# Substitutions in a nanobody against calcium-regulated heat-stable protein 1

The target was the cold-shock domain of human calcium-regulated heat-stable protein 1. The site spanned strand, loop and helical segments, mixing charged and nonpolar side chains.

Target sequence: VYKGVCKCFCRSKGHGFITPADGGPDIFLHISDVEGEYVPVEGDEVTYKMCSIPPKNEKLQAVEVVIT

Starting nanobody: EVQLVESGGGVVQPGGSLRLSCAASGFTSDDYIMYWYRQAAGIERELIAAITRSGRTKYVDSVKGRFTISRDNSENTMYLQMNSLRAEDTGLYYCARLNDYPRSLWEPSESDASWGQGTLVTVSS

The predicted pose of the binder on its target:
């Protein structure tokens, strides 16, 4: 489980990015991977797990994203 | 350009069942969540059920346990199974989809929604 902060979220497209708490590149998130009743906004603290993006598994995305 | 067509409304007796359908067409952003609303005469439209693309659902308390929302993503169709119907369920039933994701799944912004024309459900003896 990783911690980060929602950097941005595009409501018209349903995706955005997380800035990891430990540094490194921003991590992609999609609304389908966000748990709970709320949609992330910039500045939300989140926890998440990482998963490779099929089919090539060359990029990572956040899954099981929880707004804390 | 997004078209929503509701069907399945009709006249039933109290305690009866109906299954509504909402067929969606047209190109938009990937839909995450779709909604059913109803409107009785003289009352504002009421959100009654929502379903996400992954199948999570939420209902208003007055229909919980009686109505079941579902969707078939391969056919872009959403359904509302209505059981144990009551006279107070009478109204015009609309399906809706949002172009923008709301801040809360239960409090969508209706100004950014695409709407169907509605299908009438009448529950009377």
């Amino acid at each position: 489980v990783y911690k980060g902060v929602c950097k941005c979220f595009c409501r018209s497209k349903g995706h955005g990015f997380i800035t990891p708490a430990d540094g490194g590149p921003d991590i992609f998130l999609h609304i389908s991977d966000v748990e709970g009743e709320y949609v992330p906004v910039e500045g939300d603290e989140v926890t998440y797990k990482m998963c490779s993006i099929p089919p090539k598994n060359e990029k990572l995305q956040a899954v099981e994203v929880v707004i804390t | 350009e997004v078209q929503l067509v509701e069907s399945g409304g009709g006249v039933v007796q109290p305690g009866g069942s109906l299954r509504l359908s909402c067929a969606a067409s047209g190109f938009t952003s990937d839909d995450y969540i779709m909604y059913w609303y109803r409107q009785a005469a003289g009352i504002e439209r009421e959100l009654i059920a929502a379903i996400t693309r992954s199948g999570r659902t939420k209902y208003v308390d007055s229909v919980k346990g009686r109505f079941t929302i579902s969707r078939d993503n391969s056919e872009n169709t959403m359904y509302l199974q209505m059981n144990s119907l009551r006279a107070e369920d009478t109204g015009l039933y609309y399906c809706a989809r949002l172009n923008d994701y709301p801040r809360s799944l239960w409090e969508p912004s209706e100004s950014d929604a695409s709407w169907g024309q509605g299908t009438l459900v009448t529950v009377s003896s």

Target residues at the site included basic Arg11 and neighboring Ser12, the segment from His30 to Ser32, acidic Asp44, and a loop from Gly36 to Val41 that carried Glu37, Tyr38 and Val39. Numbering runs sequentially along each chain, without an antibody scheme.

All structures and binding outcomes here were computed, and none came from an assay. Each step was compared with the current lead, the best design up to that point. The first lead was the starting nanobody, which could not be placed on the target with confidence.

## Step 1: D100Q

D100Q, in the binder's third complementarity-determining region (CDR3), left predicted binding about the same and was not kept. Glutamine removed a negative charge and lengthened the side chain, but the complex remained too uncertain for contacts to be assigned.

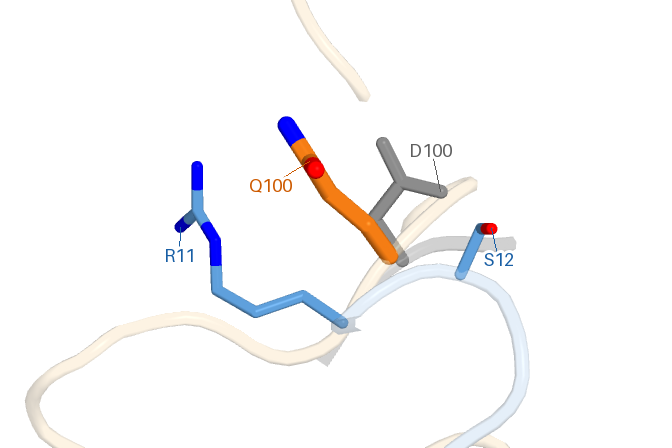
D100Q is shown with the old side chain in gray, the new one in orange, and target Arg11 and Ser12 in blue. Only one of the repeated predictions is pictured each time, with dashes for its possible hydrogen bonds; the text goes by what most predictions agree on, which may be fewer bonds.

## Step 2: D100S

D100S made no appreciable difference to the prediction, and the starting design remained the lead. Small, neutral serine left the placement unresolved, as glutamine had. Removing this charge was apparently not enough by itself.

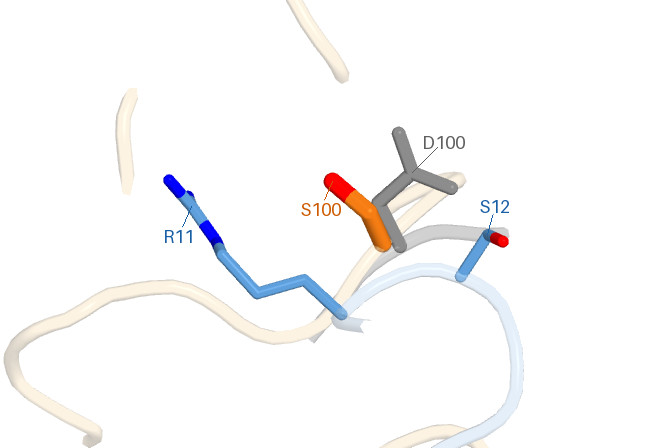
D100S is shown with target Arg11 and Ser12.

## Step 3: S104N

S104N, also in CDR3, produced a predicted gain and became the current lead. The nanobody now took a defined position, with Asn104 resting against target Tyr38. The larger, planar amide may have met the aromatic ring better than the short serine could, although serine had no reliable contacts for comparison.

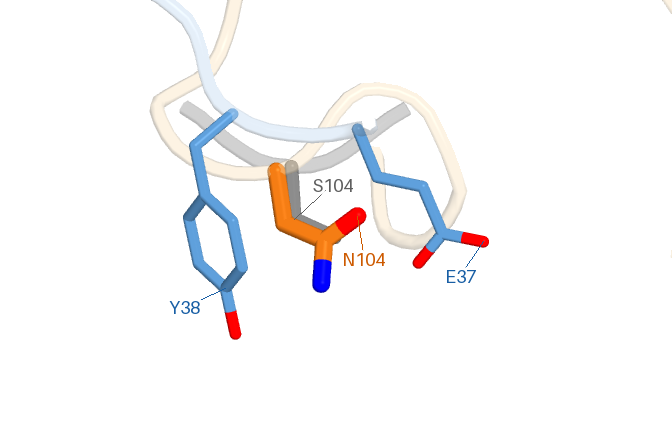
S104N is shown with target Glu37 and Tyr38.

## Step 4: N99I and N104F

The CDR3 pair N99I and N104F came out behind in the prediction and was dropped. In the lead, Asn99 grazed target Ser12 and Asn104 lay against target Tyr38. With both amides replaced by hydrophobic groups, the placement became uncertain, and neither substitution could be singled out as the cause.

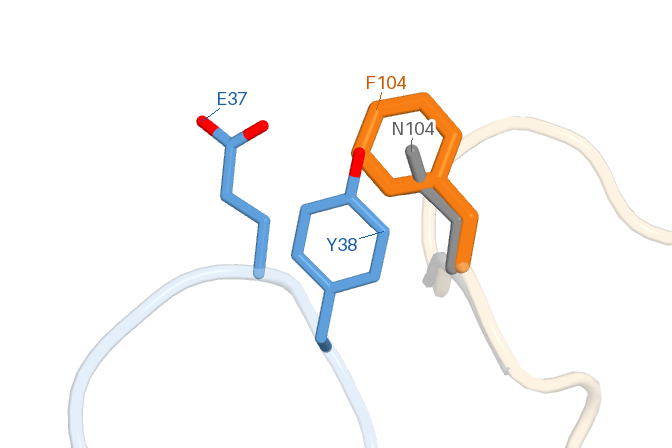
N104F is shown with target Glu37 and Tyr38.

## Step 5: Y32Q, D100Q and N104F

Together, Y32Q, D100Q and N104F were about level with the lead by the score and were not adopted. In CDR1, binder Tyr32 had leaned on target Ile31 and Ser32, whereas Gln32 found no steady partner. Binder Asp100 had only brushed target Arg11 and Ser12, while Gln100 settled against Arg11. Phe104 reached target Glu37 as well as Tyr38. The substitutions may have offset one another, but the contacts did not reveal which helped.

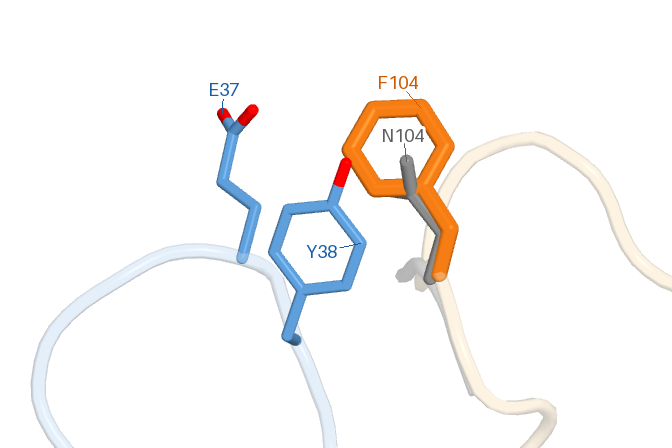
N104F appears beside target Glu37 and Tyr38.

## Step 6: P102Q, R103W and W106D

P102Q, R103W and W106D, all in CDR3, caused a large predicted loss and were discarded. In the lead, Arg103 lay against target Tyr38 and Val41, hydrogen-bonded to the Val39 backbone through both its main chain and side chain, and formed a salt bridge with Asp44. Binder Pro102 skimmed target Arg11 and Val39, and Trp106 rested on target Glu37.

The variant could not be placed reliably. Tryptophan could not supply arginine's salt bridge, and Asp106 may have been repelled by target Glu37, though neither effect was isolated.

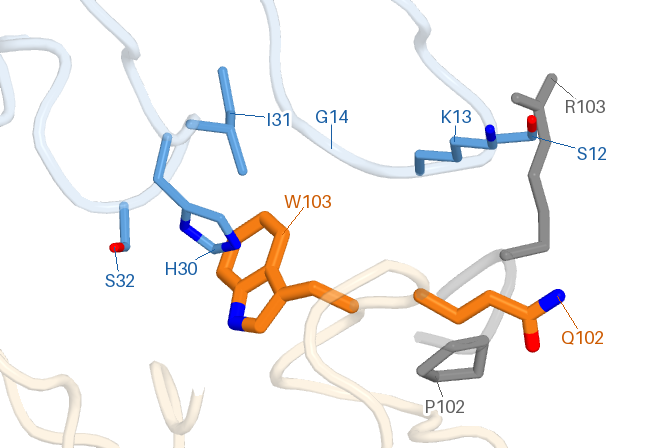
R103W and P102Q are shown with the old binder overlaid on the new pose, alongside target Ser12 to Gly14 and His30 to Ser32.

## Step 7: P102K, R103L and L105K

The design with P102K, R103L and L105K was far inferior by the score, so the lead stood. No dependable complex emerged. Leucine at 103 lacked the charge and side-chain hydrogen-bond donors of arginine. Binder Leu105 had contacted target Glu37 and Val39 while bonding backbone to backbone with Glu37, and lysine may have suited that partly nonpolar spot poorly. Adding positive charges nearby did not rescue this design without Arg103.

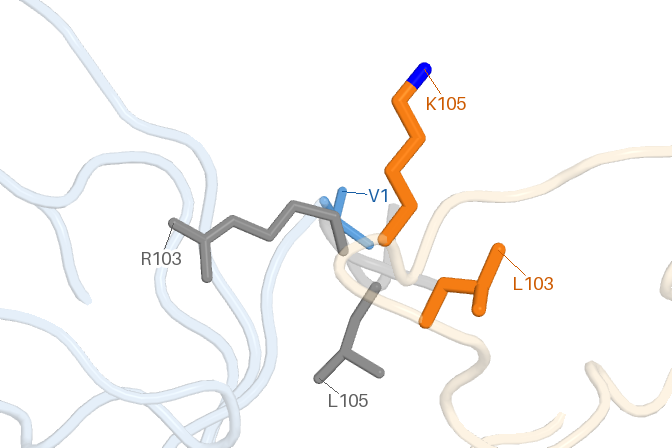
R103L and L105K are shown with target Val1, with the old binder superimposed on the new pose.

## Step 8: D100Q and N104F

D100Q with N104F was predicted to weaken binding and was not kept. Gln100 lay against target Arg11 and hydrogen-bonded to it, replacing aspartate's glancing contacts, while Phe104 touched target Glu37 in addition to Tyr38. Elsewhere, binder Asp31 gained a hydrogen bond to target His30, but binder Tyr32 lost its hold on target Ile31 and Ser32.

This design differed from that of step 5 only in retaining Tyr32. Glutamine therefore seemed preferable at binder position 32 in this background, even without a steady contact.

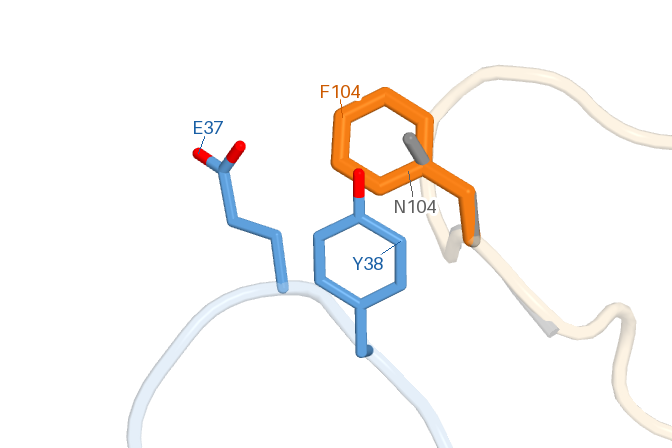
N104F is drawn with target Glu37 and Tyr38.

## Step 9: D100H, N104V and L105K

A large predicted loss followed D100H, N104V and L105K, and none was carried forward. The lead's contacts from Asn104 to target Tyr38 and from Leu105 to target Glu37 and Val39 gave way to an unresolved interface. L105K had also featured in the large loss of step 7, which made it a suspect, though it had company both times.

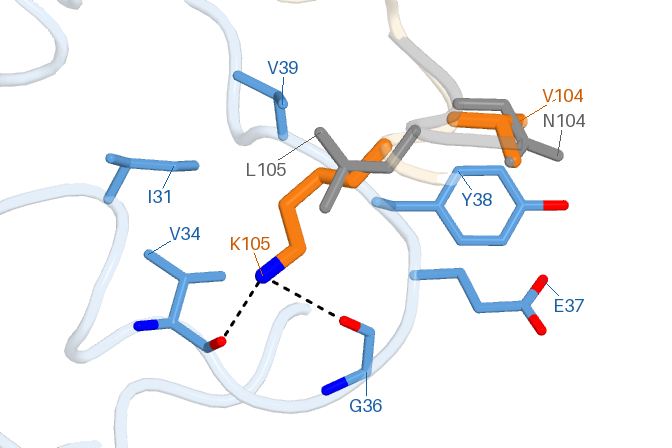
L105K and N104V are shown with target Ile31, Val34 and Gly36 to Val39.

## Step 10: Y32R, D100N and L105G

Y32R, D100N and L105G came out far behind in the prediction and were set aside. The binder's position was again uncertain. Arginine replaced a ring that had rested on target Ile31 and Ser32, and asparagine neutralized the residue near target Arg11. Glycine removed the side chain that had met target Val39, and its flexibility may also have loosened the backbone bond to target Glu37.

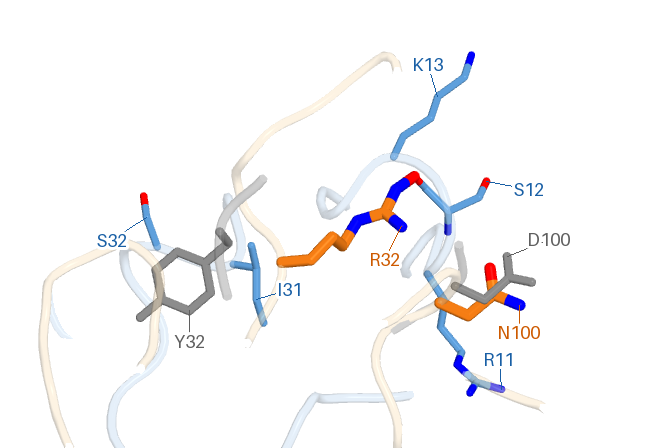
Y32R and D100N are shown with target Arg11 to Lys13, Ile31 and Ser32.

## Step 11: L105I

L105I alone was inferior by the score, so leucine stayed. Even this exchange of isomers left the complex poorly defined, suggesting that hydrophobicity was not enough. Isoleucine branches closer to the main chain, which may have disturbed the fit against target Glu37 and Val39 or the backbone hydrogen bond to Glu37.

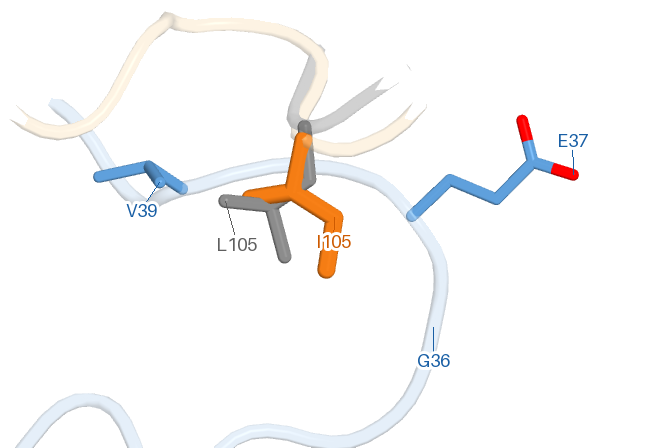
L105I is shown with target Gly36, Glu37 and Val39.

## Step 12: K58H and W106N

K58H in CDR2 and W106N in CDR3 were predicted to weaken binding greatly and were rejected. Both original residues had engaged target Glu37, Lys58 through a salt bridge and Trp106 through close packing. Mostly neutral histidine and small asparagine were probably poor replacements in those roles, and the variant had no trustworthy placement.

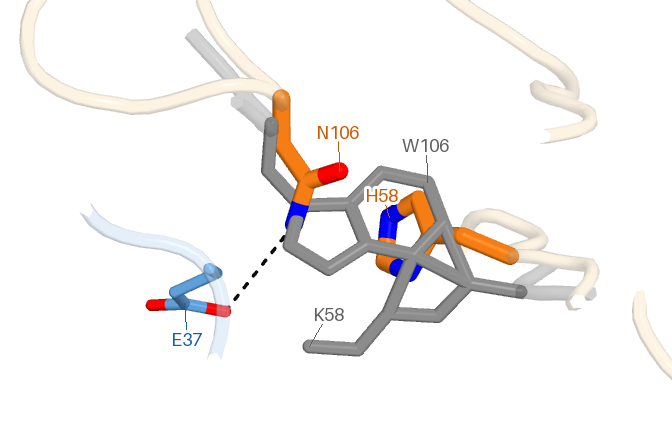
W106N and K58H are shown with target Glu37.

## Step 13: N99S, W106H and D112W

The CDR3 substitutions N99S, W106H and D112W gave a predicted loss, leaving the lead unchanged. Binder Asp112 had formed a salt bridge with target Arg11, which tryptophan could not reproduce. Histidine offered target Glu37 a smaller ring, and serine shortened a residue that had only grazed target Ser12. Any of these could have contributed, and the new complex was too uncertain to interpret.

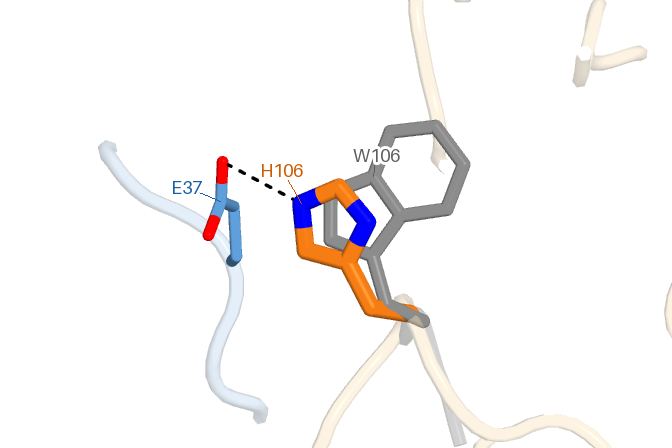
W106H is shown with target Glu37.

## Step 14: N104F

N104F by itself was probably inferior by the score and was not adopted. Phenylalanine kept asparagine's contact with target Tyr38 and added Glu37. Binder Arg53 gained a hydrogen bond to target His30 and binder Asp100 settled against target Ser12, but binder Tyr101 lost contact with target Ile31. The larger ring may have shifted the interface at a cost that outweighed the new contacts.

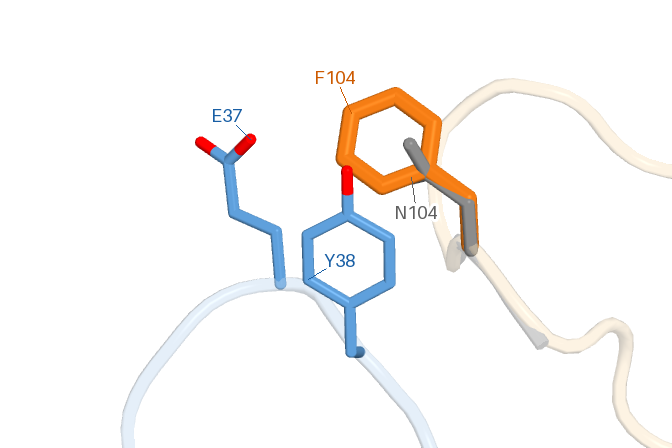
N104F is seen next to target Glu37 and Tyr38.

## Step 15: N104K

N104K brought a large predicted loss, and the lead kept Asn104. Lysine might have seemed a natural partner for nearby target Glu37, yet the nanobody could no longer be positioned with confidence. A long, charged side chain apparently suited the place beside target Tyr38 much less well than a compact, neutral amide.

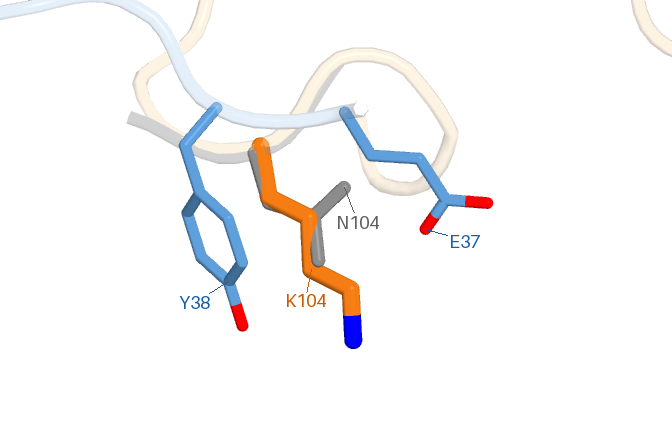
N104K is shown with target Glu37 and Tyr38.

## Step 16: Y32Q, T52K and D100Q

Y32Q, T52K and D100Q came out ahead in the prediction and joined Asn104 in a new lead. Binder Gln32 lay against target His30, whereas tyrosine had met Ile31 and Ser32. In CDR2, Thr52 had lacked a steady partner, and Lys52 just reached target Gly36. Gln100 made fuller contact with target Arg11 than aspartate had. The salt bridge from binder Lys58 to target Glu37 disappeared, so it was evidently dispensable here.

Relative to step 5, this design had both Lys52 and a different residue at 104, so the gain could not be credited to T52K alone.

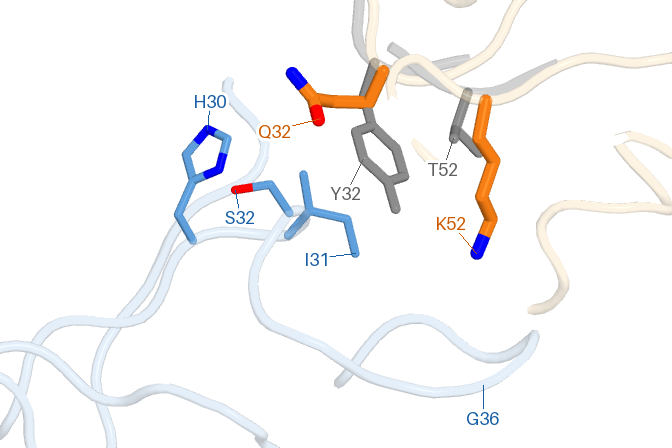
Y32Q and T52K are shown with target His30, Ile31, Ser32 and Gly36.

## Step 17: N104F and A113L

N104F with A113L was predicted to strengthen binding, and both entered the current lead. Phe104 again extended the contact from target Tyr38 to Glu37, and binder Arg56 gained a salt bridge with Glu37. Neither alanine nor leucine at CDR3 position 113 touched the target steadily, so direct contacts offered no explanation for any role it played.

N104F alone had probably been unfavorable in the earlier lead. The different outcome may have reflected the substitutions from step 16, an effect of Leu113 on loop shape, or both.

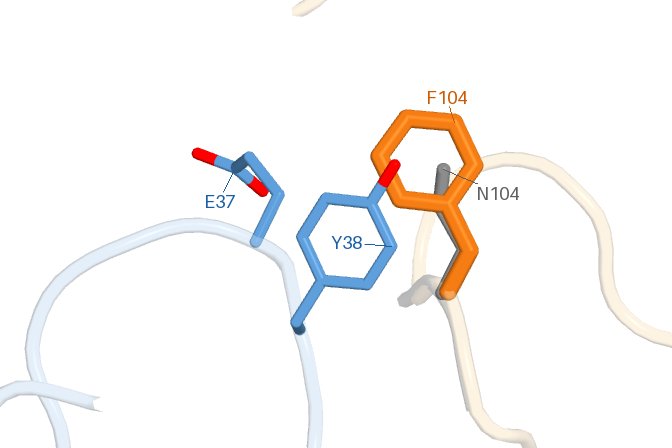
N104F is pictured with target Glu37 and Tyr38.

## The final design: Y32Q, T52K, D100Q, S104F and A113L

The lead from step 17 was the best overall. It came out far ahead of the starting nanobody in the prediction, and its interface was modelled with moderate confidence.

Final sequence: EVQLVESGGGVVQPGGSLRLSCAASGFTSDDQIMYWYRQAAGIERELIAAIKRSGRTKYVDSVKGRFTISRDNSENTMYLQMNSLRAEDTGLYYCARLNQYPRFLWEPSESDLSWGQGTLVTVSS

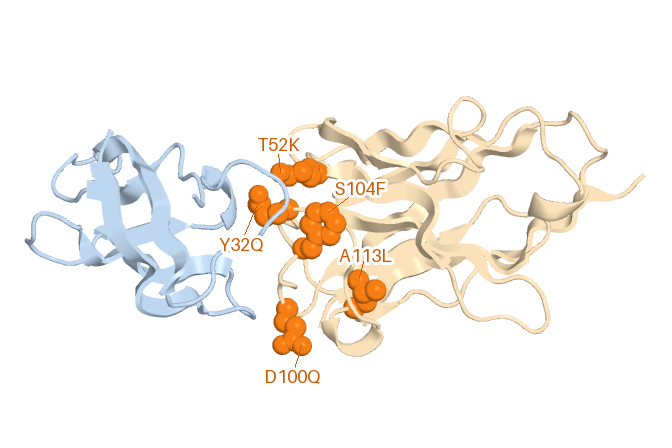
The final complex is shown with the target in pale blue, the binder in pale orange, and side chains that differ from the start as orange spheres.

The predictions favored a CDR3 whose backbone paired with the target's, from Tyr101 to target Arg11, Arg103 to target Val39, and Leu105 to target Glu37. Arginine suited position 103, where it lay along target Tyr38 and Val41 and bridged to Asp44. Leucine was preferred at 105, even over isoleucine. Position 104 did best with a neutral, planar group against target Tyr38, first asparagine and then, in the final background, phenylalanine. Tyr101, which was never varied, covered target Gly14, Ile31 and Val39.

Around this core, the favored design used polar and charged side chains. Gln100 rested against target Arg11, and binder Gln32 against target Ser32. Lys52 hydrogen-bonded to the backbone of target Gly36, while salt bridges joined Asp112 to target Arg11 and Arg56 to target Glu37.

The predictions argued most directly against lysine at 104 and isoleucine at 105. They also disfavored every design that replaced Arg103, Trp106 or Asp112, or put lysine or glycine at 105, although those substitutions came only in combinations. Extra contacts did not ensure a predicted gain. The designs that advanced preserved Arg103 and Leu105 and adjusted the residues around them.